The target is a globin domain-containing protein from Alphaproteobacteria.

Target sequence: MSAVETTINPIEECLERIAEIHGDPTDLVYQRLFAKHPEMRELFLLDRDNSVKGNMLAQVIECFLDFTGDKHYATSLIATEKINHDQIGVPPETFETFFITVVETFREILGEHWTDHDERTWTNLIADLSKAVAQQ

Starting minibinder sequence: SPYEEYIMEAVFDVGDFRFEVEVEYLKKLKIYAGELDISRIDSGEPLPRDFIYFRLDPAAEDLPDDEKKERILEKVRANLEVYANHLANR

Modelled complex:
Amino acid sequence: MSAVETTINPIEECLERIAEIHGDPTDLVYQRLFAKHPEMRELFLLDRDNSVKGNMLAQVIECFLDFTGDKHYATSLIATEKINHDQIGVPPETFETFFITVVETFREILGEHWTDHDERTWTNLIADLSKAVAQQ
Amino acid sequence: SPYEEYIMEAVFDVGDFRFEVEVEYLKKLKIYAGELDISRIDSGEPLPRDFIYFRLDPAAEDLPDDEKKERILEKVRANLEVYANHLANR
Repeated sequence: MSAVETTINPIEECLERIAEIHGDPTDLVYQRLFAKHPEMRELFLLDRDNSVKGNMLAQVIECFLDFTGDKHYATSLIATEKINHDQIGVPPETFETFFITVVETFREILGEHWTDHDERTWTNLIADLSKAVAQQ
Repeated sequence: SPYEEYIMEAVFDVGDFRFEVEVEYLKKLKIYAGELDISRIDSGEPLPRDFIYFRLDPAAEDLPDDEKKERILEKVRANLEVYANHLANR
């Protein structure tokens, strides 16, 4: 039996490559979101300095990382955001839309450096997160 | 503004947190938004800014302004209680 091997978190590894190649992906994420879903611009009408958009993406990235382990933060965030969205009639599919948009943006940033392993890793994460949103 | 209308400001202390809230009405979506400036009560340490969103009951939308503001404050408090619970992770 070989020695126990410490595996590198593939989500963390991918995020490190995003940071090295591009840096902060916030502007690209929201450009893609609003191009695909222009109606969502209205939810950010008052965010004139873009600080809430930046904070929200940071929370989602933390959610992705937490969902590879403990899941306590991710579960709490999803529950809170689901209640807030339900109060204004925004459907729960909106979470998945945002998650998909983030991953599409990362794929675009990495371009030819996006691997089949990256594709499987992120596809599985989105599916698991979407299931967690639906089960709440 | 053709897109939003200022409604009110208020301060709420909920759990360990202070919320300074500016409420506006988003005319296109026909919902209220509360802009949150958040700090910890014990230290004054700021937390990241955020929004809450809510609607009033249809009957409340027809109330006189003073009564409608009371209903808006009730909705804000309810949202902040949920928000503060998340911040506490409990």

All structures and binding effects here are computed rather than measured, so they may be mistaken.

True or false: relative to the starting binder, leucine in place of Phe51 would favor binding to the target.

True, and the predicted gain is large. On the binder's fourth strand, Phe51 lies against the target's Leu46, Asp47 and Val52, of which leucine keeps only Val52. Elsewhere, binder Glu35 gains a salt bridge to target Arg48. A smaller hydrophobic side chain may fit this spot with less strain. This variant becomes the working design, the reference for further swaps.

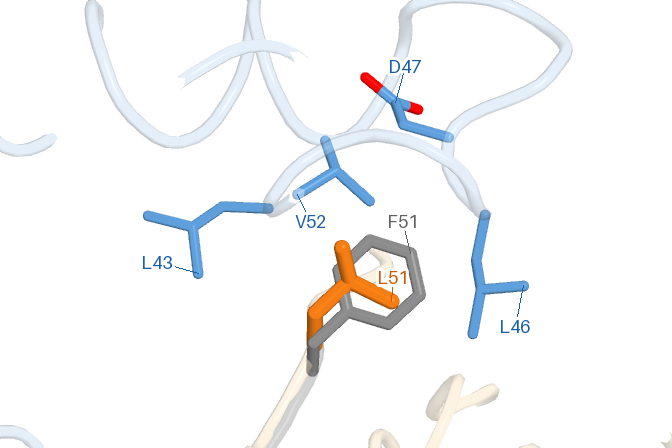
Leucine (orange) in place of binder Phe51 (gray), with the target's Leu43, Leu46, Asp47 and Val52 in blue. Dashes in these pictures mark polar contacts in a single prediction; the text goes by what most predictions agree on, which may be fewer bonds.

Imagine a binder that differs from the working design only by valine in place of Leu26. How would its affinity compare?

Its predicted affinity is much lower. Leu26, on the second strand, rests against target Leu46, whereas valine only grazes target Leu45 and Leu46. Binder Glu4 also loses contact with Leu45. Valine is hydrophobic too, but probably too short to cover this patch. Leu26 stays.

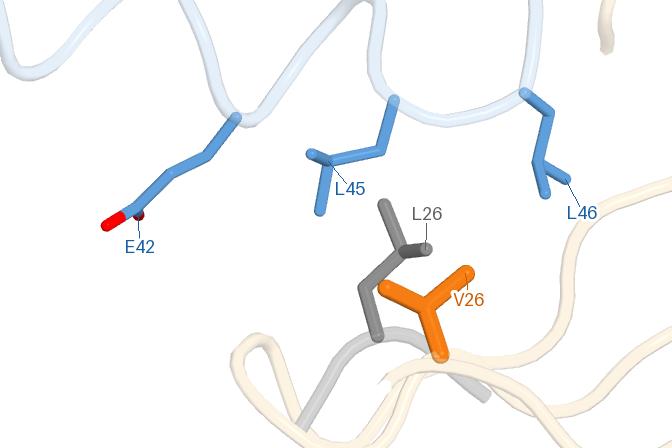
Valine in place of binder Leu26, near target Glu42, Leu45 and Leu46.

What's the likely effect of glutamine in place of Ala33 together with aspartate in place of Val82?

A large loss in binding is predicted. Ala33, on the third strand, skims target Leu46, and Val82, on the second helix, sits against target Thr80. After the swaps, the binder cannot be placed reliably on the target. Crowding by glutamine or burial of aspartate's charge could be responsible, but the effects cannot be separated. Neither swap is kept.

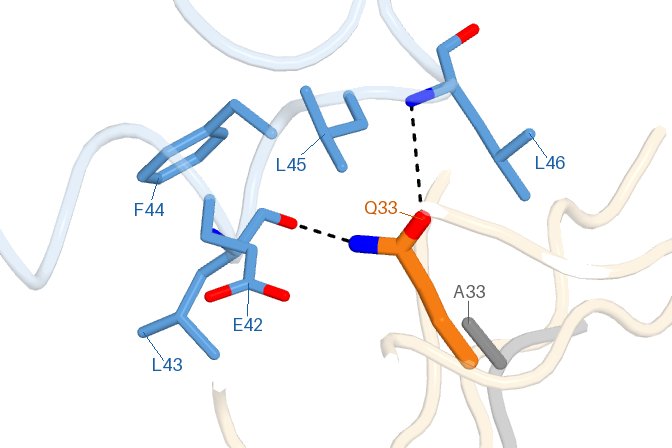
Glutamine in place of binder Ala33, with target residues Glu42 through Leu46.

True or false: relative to the working design, serine in place of Arg49 would favor binding.

False; predicted binding is about the same. Serine at this loop position gives up a salt bridge to target Asp49 but retains the hydrogen bond to target Ser51 and the backbone hydrogen bond to target Asn55. The bridge may be worth little, or contacts that shift elsewhere may offset its loss. Arg49 remains.

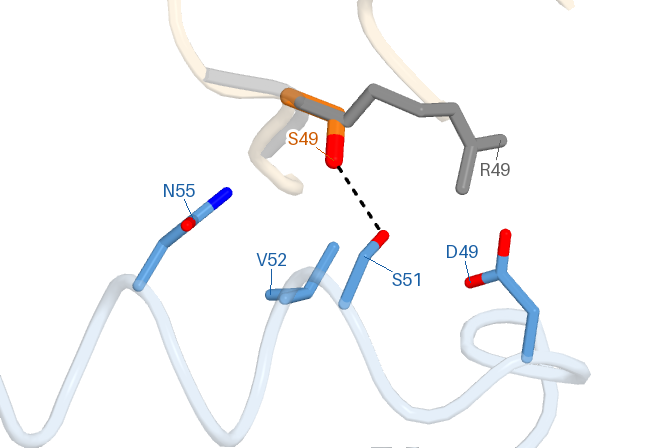
Serine in place of binder Arg49, beside target Asp49, Ser51, Val52 and Asn55.

Suppose the only change to the working design is glutamine in place of Glu35. How would affinity compare?

The computed affinity is comparable. Glu35, on the third strand, pairs its charge with target Arg48, while the neutral glutamine leans on target Leu46 instead. Trading the salt bridge for packing appears to come out even, and the swap is set aside.

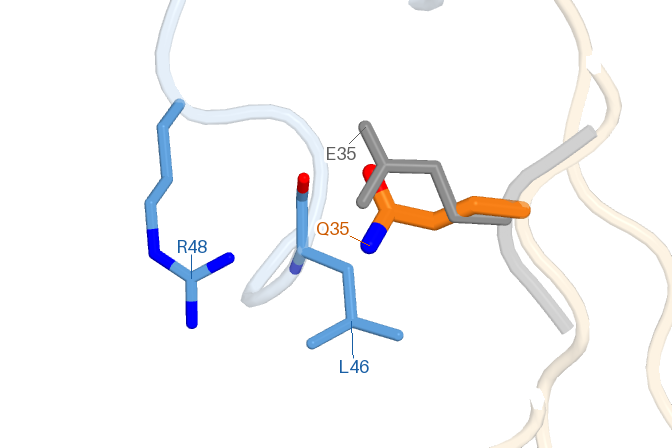
Glutamine in place of binder Glu35, with target Leu46 and Arg48.

What is leucine in place of Pro48 likely to do?

It is predicted to weaken binding. Both residues lie against target Asn55 from a binder loop, so the contacts do not explain the loss. Leucine's extra bulk may be awkward here. The working design keeps Pro48.

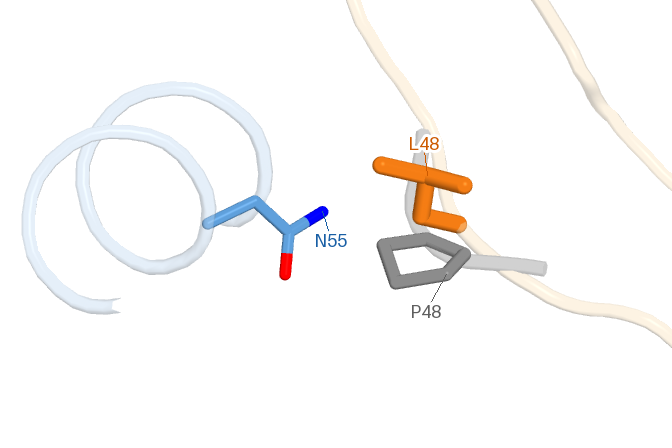
Leucine in place of binder Pro48, next to target Asn55.

True or false: phenylalanine in place of His86 would improve the working design's binding.

True, according to the prediction. His86, on the second helix, nestles against the target's Tyr73, Ser76, Leu77 and Thr80 and hydrogen-bonds to Ser76. Phenylalanine meets the same residues without that bond. This suggests that a nonpolar ring beside the tyrosine and leucine is worth more than the polar link. Phe86 is carried forward.

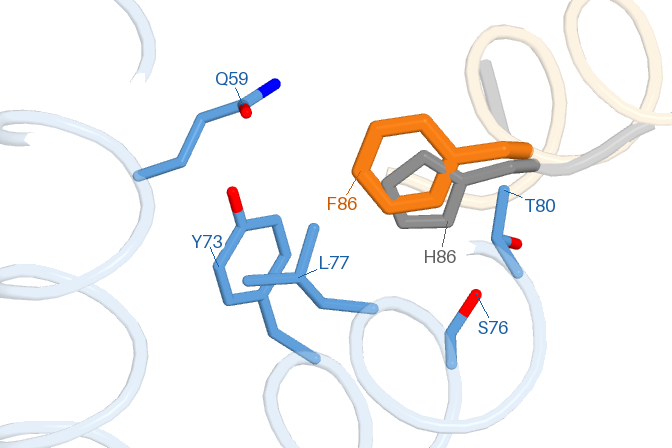
Phenylalanine in place of binder His86, among target Gln59, Tyr73, Ser76, Leu77 and Thr80.

Picture the working design with arginine in place of Leu26. Would its affinity be higher, lower or similar?

It is predicted to be far lower. Leucine on the second strand contacts target Leu46, but with arginine no dependable bound arrangement emerges. A long, charged side chain probably suits this nonpolar patch poorly. Taken with the valine result, this suggests that both reach and hydrophobicity matter, and Leu26 is retained.

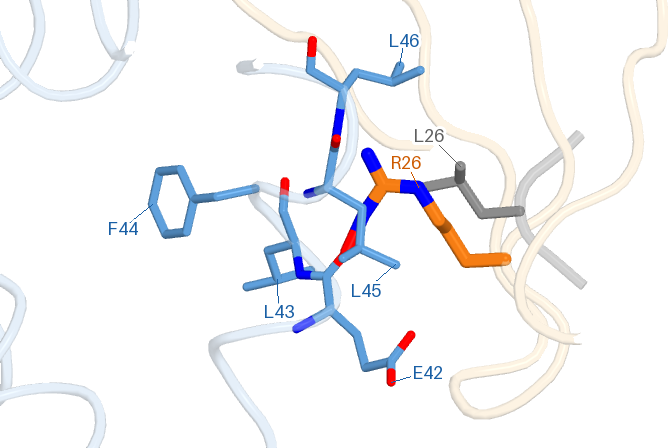
Arginine in place of binder Leu26, with target residues Glu42 through Leu46.

What's the likely effect of combining leucine in place of Tyr3 with tryptophan in place of Ala33?

Expect a large loss in binding. Tyr3, in a binder loop, rests on target Leu45, and Ala33 lightly touches target Leu46. The altered binder has no trustworthy modelled position, so its contacts are unknown. Both designs that enlarge Ala33 fare badly, hinting at limited room, but each includes another swap that could be the cause. The pair is dropped.

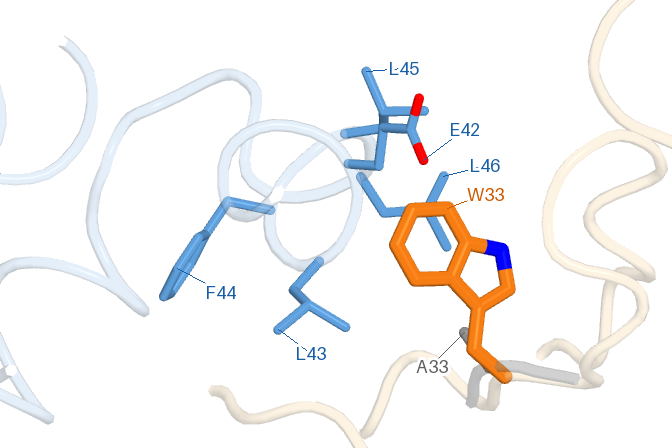
Tryptophan in place of binder Ala33, with target residues Glu42 through Leu46.

True or false: relative to the working design, alanine in place of Glu24 would favor binding.

True; modelled binding improves. Glu24, on the second strand, touches target Leu46 and forms a salt bridge with target Arg48. Alanine keeps the Leu46 contact, while binder Glu22 takes over Arg48 from Glu24 and Glu35. Binder Ala33 settles onto Leu46, and binder Leu26 shifts from there to target Leu45. Removing a charge beside these leucines may let the strands fit better. Ala24 joins the working design.

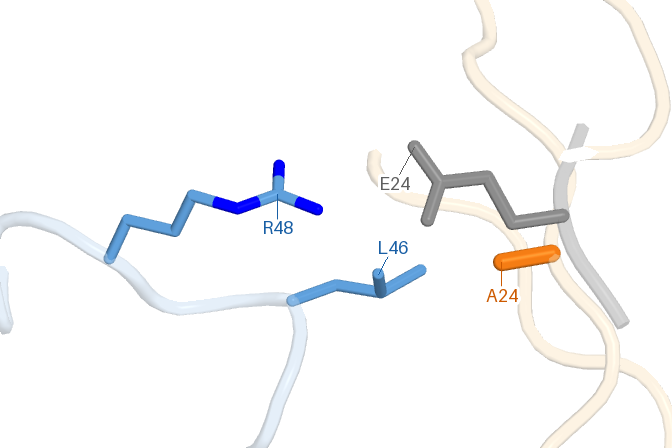
Alanine in place of binder Glu24, near target Leu46 and Arg48.

Imagine a version that differs only by tryptophan in place of Phe54. How would its affinity compare?

Predicted affinity is roughly unchanged. From the fourth strand, either ring merely brushes target Gln87 and Ile88, so the larger one seems to add little useful surface. Binder Leu51 picks up a contact with target Leu46, without evident benefit. Phe54 stays.

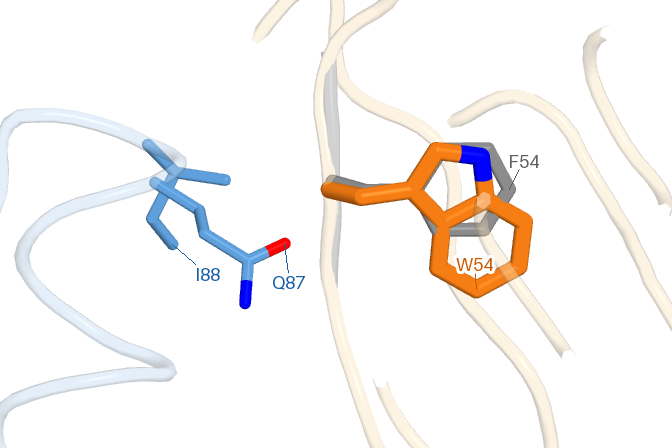
Tryptophan in place of binder Phe54, beside target Gln87 and Ile88.

What would probably follow from threonine in place of Phe86?

Predicted binding falls sharply. Threonine hydrogen-bonds to target Thr80 but gives up the ring's packing against Tyr73, Ser76, Leu77 and Thr80. Binder Asn89 also loses its backbone hydrogen bond to target His72. A small polar side chain apparently cannot replace the broad face of a ring, and Phe86 is kept.

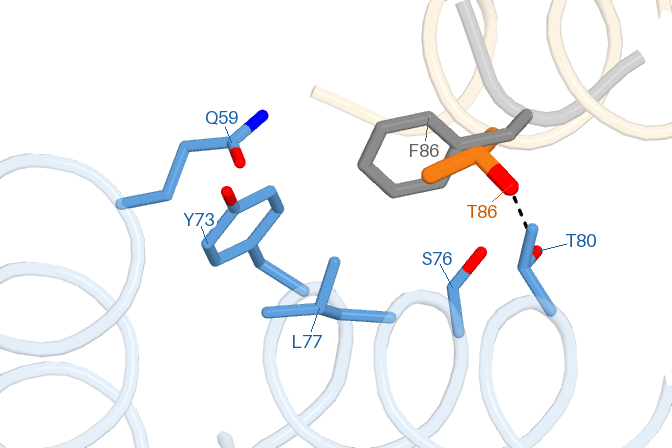
Threonine in place of binder Phe86, with target Gln59, Tyr73, Ser76, Leu77 and Thr80.

True or false: phenylalanine in place of Tyr3, along with threonine in place of Lys28, would favor binding.

False; the prediction shows no real change. Both positions are in binder loops. At position 3, either ring makes only glancing contact with target Glu42 and Leu45. Threonine loses lysine's packing against Glu42 but preserves the backbone hydrogen bond to it, which may be why the pair is tolerated. Neither swap is adopted.

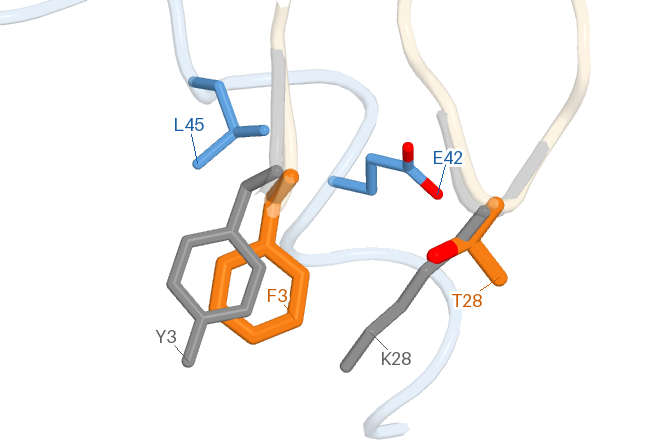
Phenylalanine in place of binder Tyr3 and threonine in place of binder Lys28, near target Glu42 and Leu45.

Consider the working design with isoleucine in place of Val82. Where would its affinity stand?

It is computed to be about level. Val82, on the second helix, sits against target Ile83, while isoleucine only skims the target's Thr80, Ile83 and Gln87. The extra carbon seems to bring no closer fit, so valine remains.

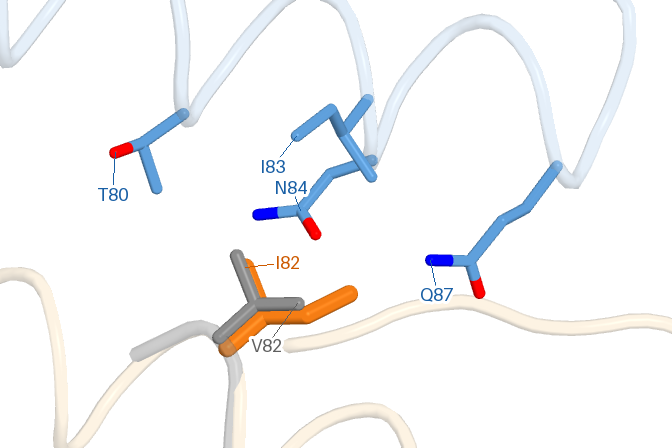
Isoleucine in place of binder Val82, with target Thr80, Ile83, Asn84 and Gln87.

What's the likely effect of leucine in place of Glu35 together with glutamine in place of Tyr83?

A gain in binding is predicted. On the third strand, leucine keeps glutamate's contact with target Leu46 and offers it a wholly nonpolar partner. On the second helix, Tyr83 hardly reaches target Gln59, whereas glutamine hydrogen-bonds to target Asn84. Binder Tyr3 and Leu51 also gain contacts with target Leu45 and Leu46, respectively. Either swap or both could account for the gain, and both are carried forward.

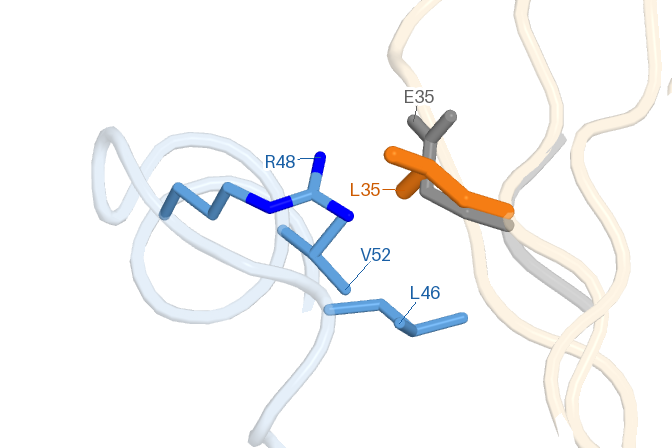
Leucine in place of binder Glu35, near target Leu46, Arg48 and Val52.

True or false: relative to the working design, serine in place of Pro48 would favor binding.

False; expected binding is essentially unaffected. Serine has looser contact with target Asn55 than proline does, and binder Gln83 loses its hydrogen bond to target Asn84. Since serine is tolerated in this loop and leucine is not, small size may matter more than proline's rigidity. Pro48 stays.

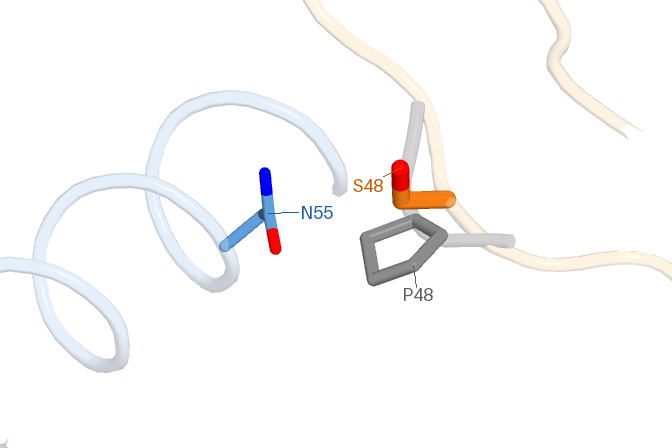
Serine in place of binder Pro48, next to target Asn55.

Imagine that the sole difference is aspartate in place of Phe86. How would affinity compare with the working design's?

Modelled affinity is lower. Aspartate makes no lasting contact where the ring covers target Tyr73, Ser76, Leu77 and Thr80. Along the same binder helix, Asn79, Val82 and Gln83 lose their respective contacts with target Gln87, Ile83 and Asn84. A short, charged group probably suits this patch poorly, though the contacts do not explain why the drop is milder than with threonine. The swap is discarded.

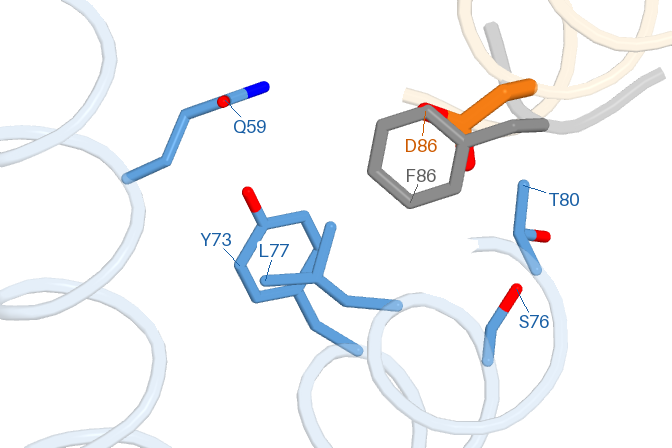
Aspartate in place of binder Phe86, among target Gln59, Tyr73, Ser76, Leu77 and Thr80.

What's the likely effect of histidine in place of Phe86?

A loss in binding is predicted. Histidine covers target Tyr73, Ser76, Leu77 and Thr80 as phenylalanine does and restores the hydrogen bond to Ser76, while binder Gln83 loses its bond to target Asn84. The less polar ring again appears to be the better match, and Phe86 remains.

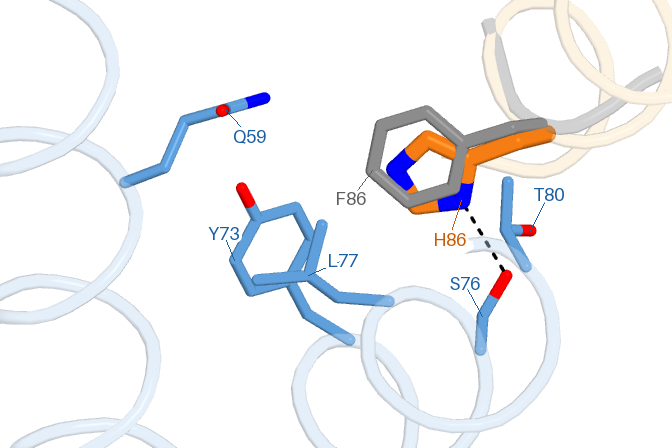
Histidine in place of binder Phe86, with target Gln59, Tyr73, Ser76, Leu77 and Thr80.

The best design of the series differs from the start by carrying Ala24, Leu35, Leu51, Gln83 and Phe86. It is predicted to bind far better than the starting binder, and its interface is modelled with confidence.

Final sequence: SPYEEYIMEAVFDVGDFRFEVEVAYLKKLKIYAGLLDISRIDSGEPLPRDLIYFRLDPAAEDLPDDEKKERILEKVRANLEVQANFLANR

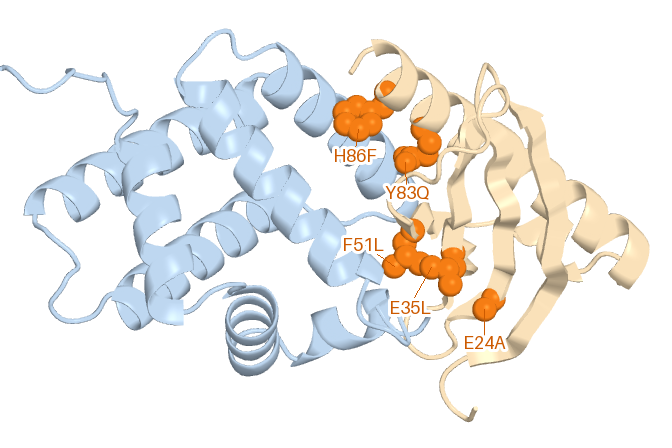
The whole final complex, with the target in pale blue, the binder in pale orange and the side chains that differ from the start as orange spheres.

Against this target, the predictions favor nonpolar side chains of well-matched size around its Leu45, Leu46 and Val52. On the binder, that means leucine at 26, leucine over phenylalanine at 51, and alanine over glutamate at 24, with Glu22 available to pair with target Arg48. At the target's Tyr73, Ser76, Leu77 and Thr80, they favor a nonpolar ring from binder position 86, even at the cost of a hydrogen bond. Binder Leu35 and Gln83 are supported only as a pair.

The modelled interface also includes hydrogen bonds from binder Tyr53 and Arg55 to the backbone of target Leu43 and Ile88, and from binder Asn79 to target Gln87, though no swap tests them. The predictions are indifferent to serine at binder position 48 or 49, tryptophan at 54 and isoleucine at 82. They argue against valine or arginine at 26, leucine at 48, and polar or charged residues at 86. Enlarging Ala33 and putting a charge at 82 also look risky, although that evidence comes only from paired swaps.